# Reading side-chain changes in a minibinder for UDP-N-acetylglucosamine 2-epimerase

## The starting design

The starting design was an 83-residue minibinder that laid one of its strands alongside a strand of its target, a bacterial UDP-N-acetylglucosamine 2-epimerase domain-containing protein. Every structure and outcome described here was computed, and none was measured.

Target sequence: MSEVFFRELAIPKPDQHLEVGSGSHTEQTAKIMVAFEKVLQVNRPEWVVVVGDVNSTITCALTAKKMGVKVTHVEAGLRSFDMTMPEEINRKLTDAICDLLFVTEESGVRSLRAEGVREEKMILVGNVMIDKGWPAAS

Starting binder sequence: PLSRDEVVRQWREIVRSAARELARRPDPDGPVIRRIVPVFPEPDGGLRDVVLLLVFEPGASAEAIDRQGEQKIADLERELRNR

Here is the predicted structure of the unmutated complex.
């Protein structure tokens, strides 16, 4: 089934992290891009949802966008304002290319606005969503 | 700090909101989420590393999308808890 297929796309944790620094991270990123492209070709989704600020977040978002698939970013707008942090690089790039941003806090909305992100792309879902719960069977 | 259950509840709300936004497409019989397909690109990844594919079916109303989406989200929640 599709879930088994997608588990096979997970890149094994290589011993290369102990032997090769940035080179093994670069190779892992390239493998994720190639494998994820095949996943998109098979499933043909209209939207991809990516979360957070890890390497796979930006890698999958970028792959989907280049294939014409729309992307939603969850936990969007978080900023440390320290570009030496890999997470900061990842999340700024992800926010810049996604079609819809689910922002957890109002400070994230302000940061994205300052970066020129259009208001209609931002949906504040954090505290409001947590407080509401699921609707009854409507 | 958030527990695993609280993280899963947040995920459910986010996917529900995403499904509702997508249901507001111009065609009132627009696509219904047929399947939410989880992808785990990181070998040691978990719920915070998952990538979701939203696969739609044509021909459903926005109200039908909301009802079916809630069921698909519940199914996804169960799958993610097993990860």
């Amino acid at each position: 089934m599709s879930e088994v297929f997608f588990r096979e796309l997970a890149i094994p944790k290589p011993d290369q992290h102990l032997e090769v620094g940035s080179g093994s991270h670069t190779e892992q990123t390239a493998k994720i891009m190639v494998a994820f492209e095949k996943v998109l070709q098979v499933n043909r989704p209209e939207w991809v949802v990516v979360v957070g600020d890890v390497n796979s977040t930006i890698t999958c978002a970028l792959t989907a966008k280049k294939m014409g698939v729309k992307v939603t970013h969850v936990e969007a707008g978080l900023r440390s304002f320290d570009m030496t942090m890999p997470e900061e690089i990842n999340r700024k790039l992800t926010d810049a290319i996604c079609d819809l941003l689910f922002v957890t806090e109002e400070s994230g909305v302000r940061s994205l606005r300052a970066e020129g992100v259009r208001e209609e792309k931002m949906i504040l879902v954090g505290n409001v969503m947590i407080d509401k719960g699921w609707p009854a069977a409507s | 700090p958030l527990s695993r259950d609280e993280v899963v509840r947040q995920w459910r709300e986010i996917v529900r909101s995403a499904a509702r936004e997508l249901a507001r497409r111009p065609d009132p019989d627009g696509p219904v989420i047929r399947r939410i397909v989880p992808v785990f690109p990181e070998p040691d990844g978990g719920l915070r590393d998952v990538v979701l594919l939203l696969v739609f079916e044509p021909g459903a109303s926005a109200e039908a999308i909301d009802r079916q989406g809630e069921q698909k989200i519940a199914d996804l929640e169960r799958e993610l808890r097993n990860r």

The binder's second strand paired through backbone hydrogen bonds, L52 with target V49 and L54 with target E46 and W47. Binder V51 and L53 packed against target F36 and its neighbors, while loop residue E42 hydrogen-bonded to target S56. The first helix leaned on target W47, V51, V74, F102 and I123.

Each design below was made from, and compared with, the best so far, called the reference. All changes were in the binder, and target residues are labelled as such.

## I14F and V37H

Together, I14F and V37H were predicted to weaken binding greatly. I14, in the first helix, had rested on target V74, while V37, in the first strand, had only grazed target N43. The variant had no reliable placement. Either larger side chain may have fitted poorly, but their effects could not be separated.

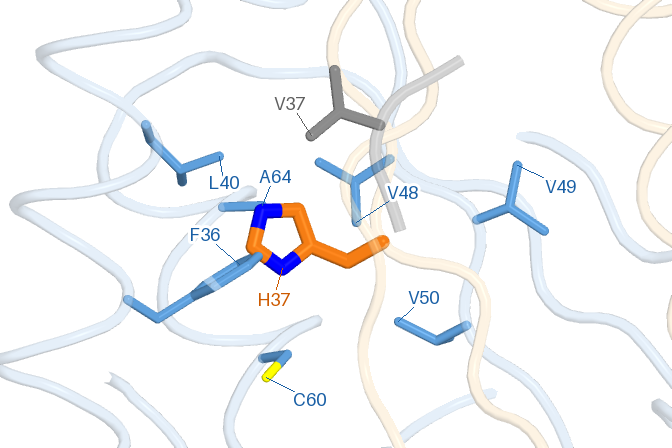
V37H overlaid on the earlier pose near target F36, L40 and V48, with the old side chain gray, the new one orange and target residues blue. Throughout, dashed lines are the polar contacts of just the one model drawn; the text follows the consensus of the predictions, so the two can differ.

## E42R and L54Y

The design carrying E42R and L54Y was inferior by the score. E42 had hydrogen-bonded to target S56, and L54 had packed on target W47 and V49 within the strand pairing. No dependable pose emerged. Arginine cannot accept hydrogen bonds as a carboxylate does, and tyrosine needs more room than leucine, so either could have been responsible.

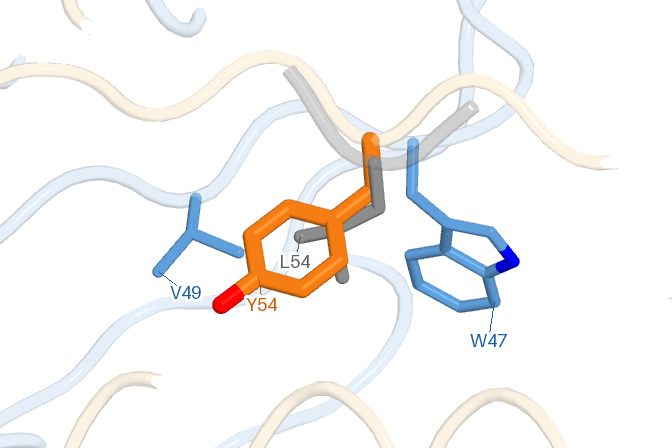
L54Y beside target W47 and V49.

## V51R

V51R was expected to give a much weaker binder. The valine, in the second strand, had nestled against target F36, V50 and C60, whereas the arginine variant could not be placed with confidence. Burying a long, charged side chain in this nonpolar patch was probably costly.

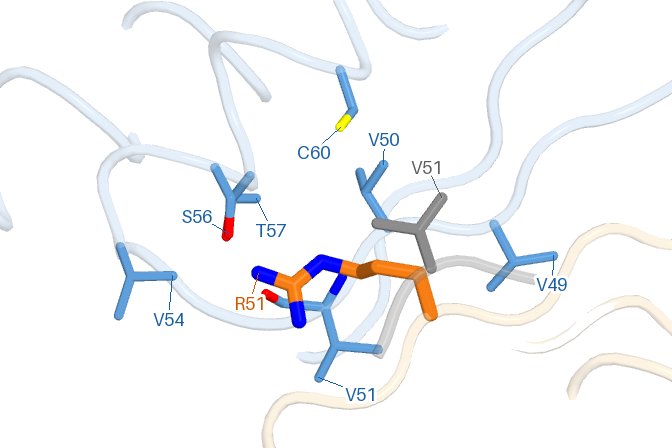
V51R superimposed on the earlier pose, near target V50, V54 and C60.

## E70L

With E70L, the modelled interface improved greatly. The glutamate, in the second helix, had made no lasting target contact, but leucine packed on target F102 and I123. Covering these hydrophobic side chains plausibly explained the gain. The pose also shifted, bringing binder V39 to target L9 and R48 to target E75, and moving E42 from target S56 to I32. This design became the reference.

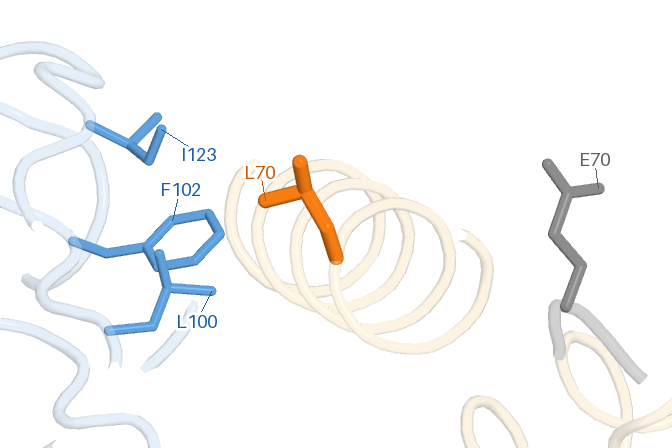
E70L near target L100, F102 and I123, with the old binder overlaid on the new pose.

## R35P and P38V

Combining R35P with P38V was predicted to diminish binding sharply. R35, in the first strand, had hydrogen-bonded to target N43, while P38 had no persistent contact. The resulting pose was uncertain. Proline lacks both arginine's polar tip and a backbone NH, so it may have disturbed the strand, although P38V could also have contributed.

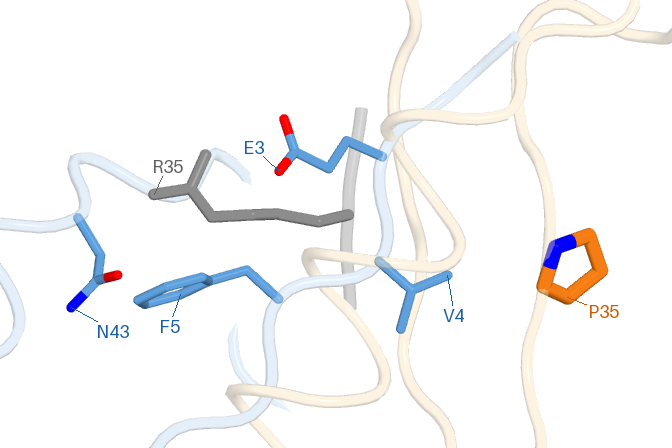
R35P laid onto the earlier pose beside target V4, F5 and N43.

## R20I and D49I

The pair R20I and D49I was far inferior by the score. Position 20 had no steady contact in either form. Loop residue D49 gave up a hydrogen bond to target S56, and isoleucine packed on target I130 instead. As the binder shifted, E42 returned to target S56, but V39 left target L9 and R48 left target E75. The new hydrophobic contact apparently did not compensate, though neither change was tested alone.

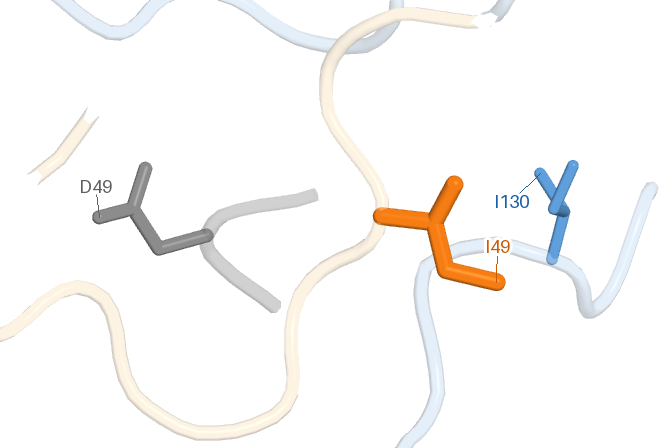
D49I and target I130, with the old binder superimposed on the new pose.

## F56N

F56N was predicted to weaken binding substantially. At the end of the second strand, phenylalanine had packed on target E46 and W47, with its backbone hydrogen-bonded to target E46. Asparagine left no trustworthy pose, suggesting that a small polar amide could not replace the ring's broad surface.

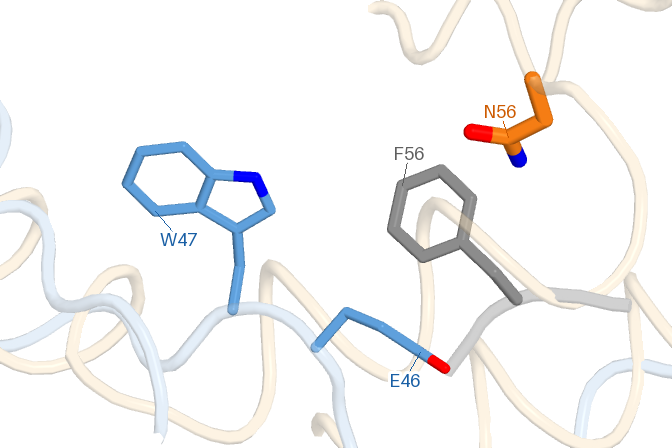
F56N overlaid on the earlier pose next to target E46 and W47.

## L52H

The modelled interface deteriorated badly with L52H. Leucine had both paired with the backbone of target V49 and packed against its side chain. The histidine variant had no convincing placement. Its ring can be hard to bury without hydrogen-bond partners, and its shape may also have fitted poorly.

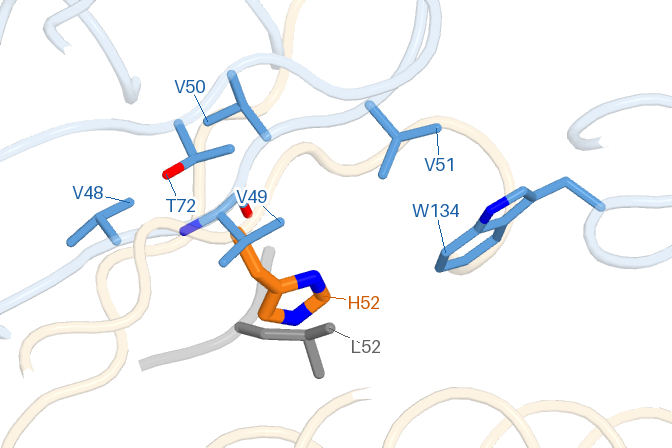
L52H laid onto the earlier pose among target V49, V51, T72 and W134.

## I33R

The I33R design was expected to be a far weaker binder. I33, in the loop before the first strand, had no stable target contact, yet replacing it left the pose unresolved. The contacts did not explain this; the isoleucine may have supported the binder's own fold.

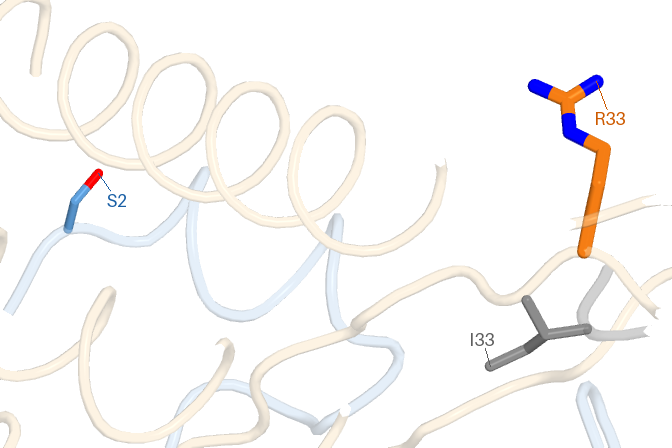
I33R with target S2.

## W11F

W11F was predicted to diminish binding considerably. Although W11 had touched target V51 at the start, it had no steady contact in the current reference, and neither did phenylalanine. The binder shifted, restoring E42 to target S56 but separating V39 from target L9 and R48 from target E75. The smaller ring perhaps acted indirectly, through the packing of the first helix.

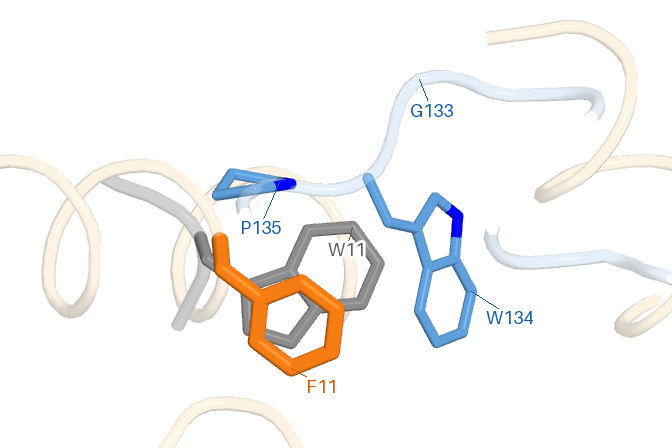
W11F near target G133, W134 and P135.

## E57A

E57A was predicted to boost binding greatly. Neither side chain at this loop position held a target contact, so the effect seemed indirect. In the shifted pose, binder R12 and V15 reached target F6, and E42 moved from target I32 to V54. Binder D49 lost its hydrogen bond to target S56, and binder V50 left target V51. Why alanine favored this arrangement was unclear. The new reference carried E70L and E57A.

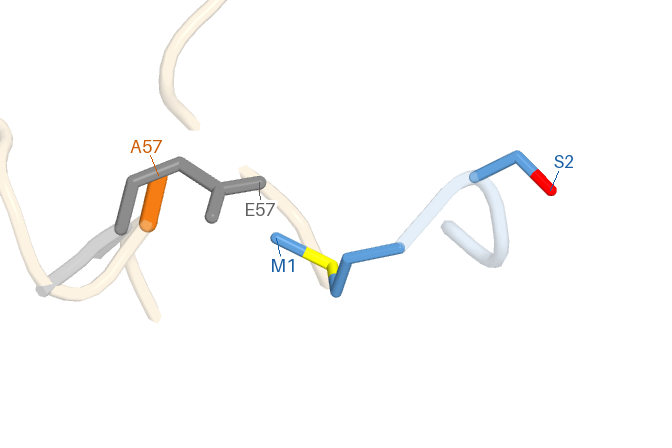
E57A alongside target M1 and S2.

## L52F

The L52F design was inferior by the score. Phenylalanine preserved both the backbone pairing and the packing with target V49, but the binder moved, pulling R12 and V15 off target F6 and E42 off target V54. Taken with L52H, this suggested that leucine's shape suited the site better than a flat ring, whether polar or hydrophobic.

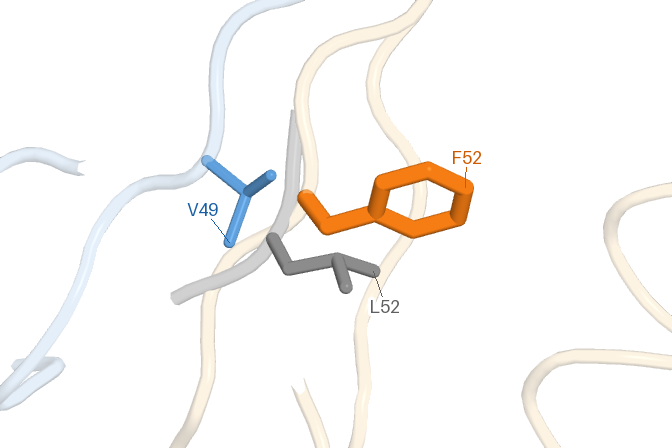
L52F against target V49.

## A23R

A23R left predicted binding essentially unchanged. Alanine, in the first helix, had no regular target contact, and arginine merely brushed target S2, while binder V15 lost touch with target F6. This peripheral position seemed to tolerate a long side chain without profiting from it, and the change was not kept.

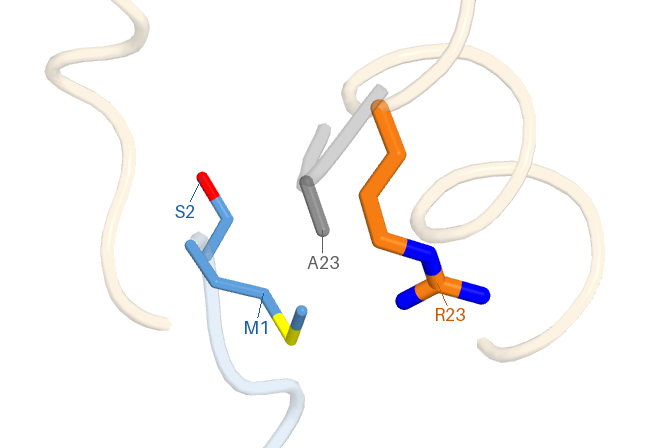
A23R near target M1 and S2.

## I73Y

With I73Y, the modelled interface deteriorated severely. From the second helix, isoleucine had reached target W47, V49, T72 and F102, whereas tyrosine retained only target F102. The pose shifted, and binder L53 gained target L40 while V15 and E42 lost their packing on target F6 and V54. The bulky phenol probably could not enter a recess that the compact, branched side chain had filled.

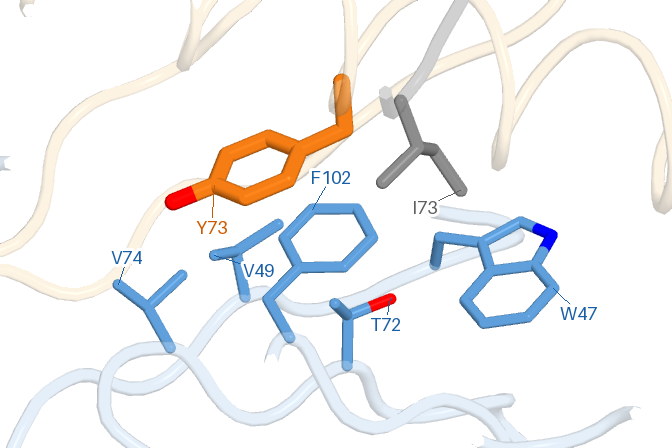
I73Y among target W47, V49, T72 and F102.

## Q71R and L80I

Q71R with L80I, both in the second helix, was about level with the reference by the score. Position 71 had no lasting contact before or after. I80 kept leucine's packing on target V51 and added target V74, but binder L70 left target F102 and V15 left target F6. Gains and losses may have cancelled, and neither change was retained.

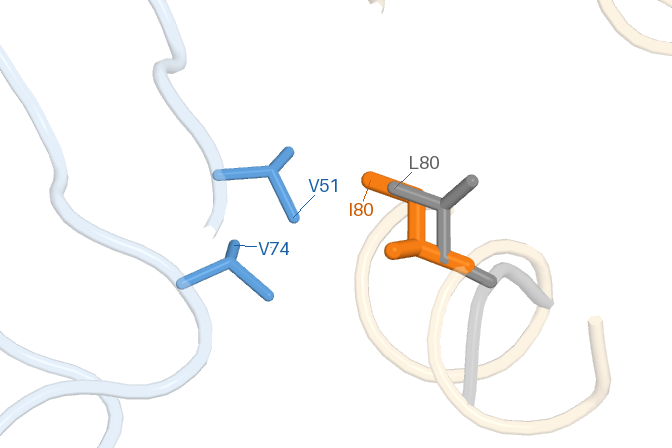
L80I by target V51 and V74, with the old binder laid onto the new pose.

## P43L

P43L was expected to produce a much weaker binder. Neither residue made a steady target contact, but the pose shifted and binder R48 lost its salt bridge with target E75. Binder P38 and E42 also left target F6 and V54, despite new packing elsewhere on target L40, V74 and I123. Proline's rigidity may have held this loop in a useful shape.

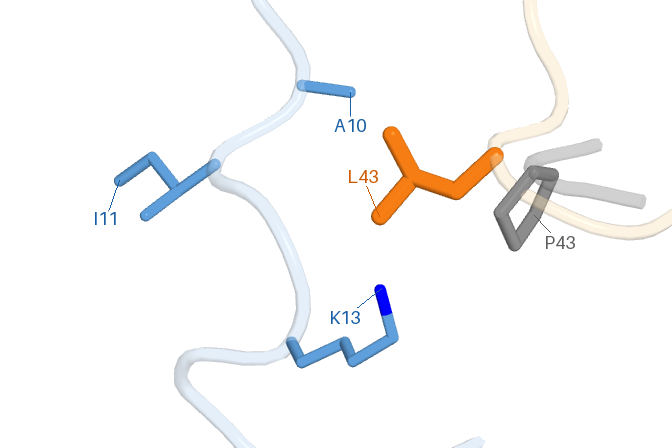
P43L near target A10, I11 and K13.

## R34E

R34E was predicted to weaken binding markedly. The backbone of R34, in the first strand, had hydrogen-bonded to that of target V4, a link absent with glutamate. Binder R12, V15 and P38 all left target F6, although D49 regained its hydrogen bond to target S56. Since glutamate can make the same backbone bond, the cause was probably indirect, perhaps repulsion from target E3.

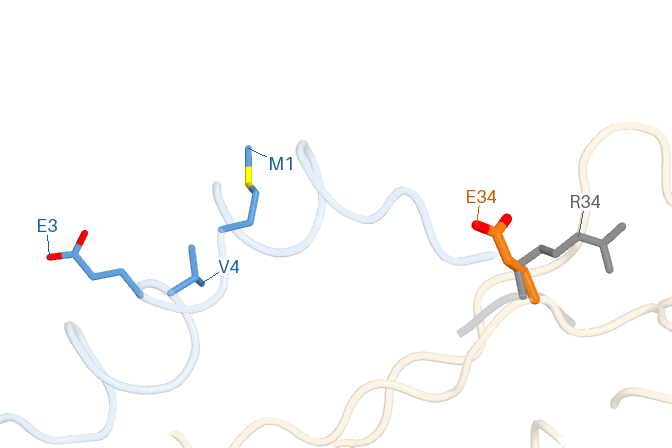
R34E beside target M1, E3 and V4.

## L22M and V51A

L22M and V51A together were predicted to strengthen binding. L22, in the first helix, had scarcely reached target V4, and methionine made no steady contact. A51 stayed against target F36 and C60 but no longer touched target V50. Binder L53 gained target L40, while E42 left target V54. A smaller residue at 51 may have let the strand settle, consistent with the poor showing of arginine there, but L22M could share the credit. Both changes were kept.

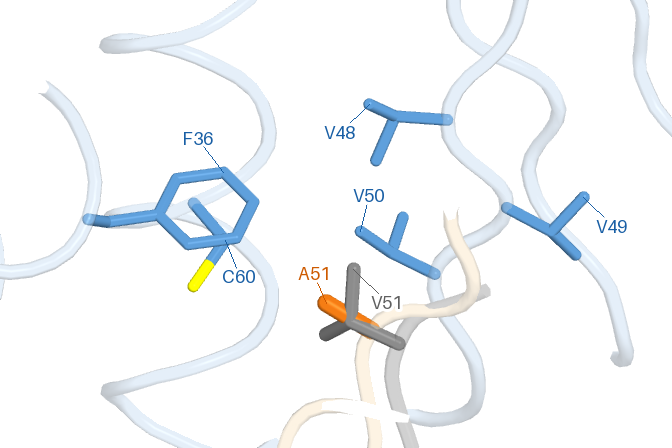
V51A among target F36, V50 and C60.

## The final design

The best design overall carried L22M, V51A, E57A and E70L. It was far superior to the start by the score, and its interface was predicted with confidence.

Final binder sequence: PLSRDEVVRQWREIVRSAAREMARRPDPDGPVIRRIVPVFPEPDGGLRDVALLLVFAPGASAEAIDRQGLQKIADLERELRNR

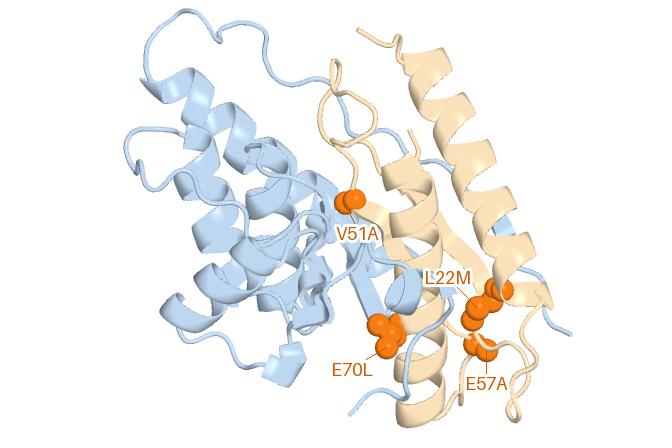
The final complex, with the target pale blue, the binder pale orange and side chains that differ from the start as orange spheres.

## What this target wants from a binder

The predictions favored a binder strand paired with target E46, W47 and V49 and lined with nonpolar side chains. These included a small residue at binder position 51 against target F36 and C60, leucines at 52 to 54, and phenylalanine at 56 against target W47. On the second helix, they favored aliphatic residues: leucine at 70 for target F102 and I123, and isoleucine at 73 among target W47, V49, T72 and F102.

Polar contacts bordered this core in the final model, with binder E42 hydrogen-bonded to target S56, and salt bridges from R48 to target E75 and from D66 to target K70. None of these side chains was changed in isolation.

The predictions disfavored arginine at binder position 51, histidine or phenylalanine at 52, asparagine at 56 and tyrosine at 73. They also favored keeping binder W11, I33, R34 and P43 and placing alanine at 57, a reminder that side chains with little direct contact can still matter.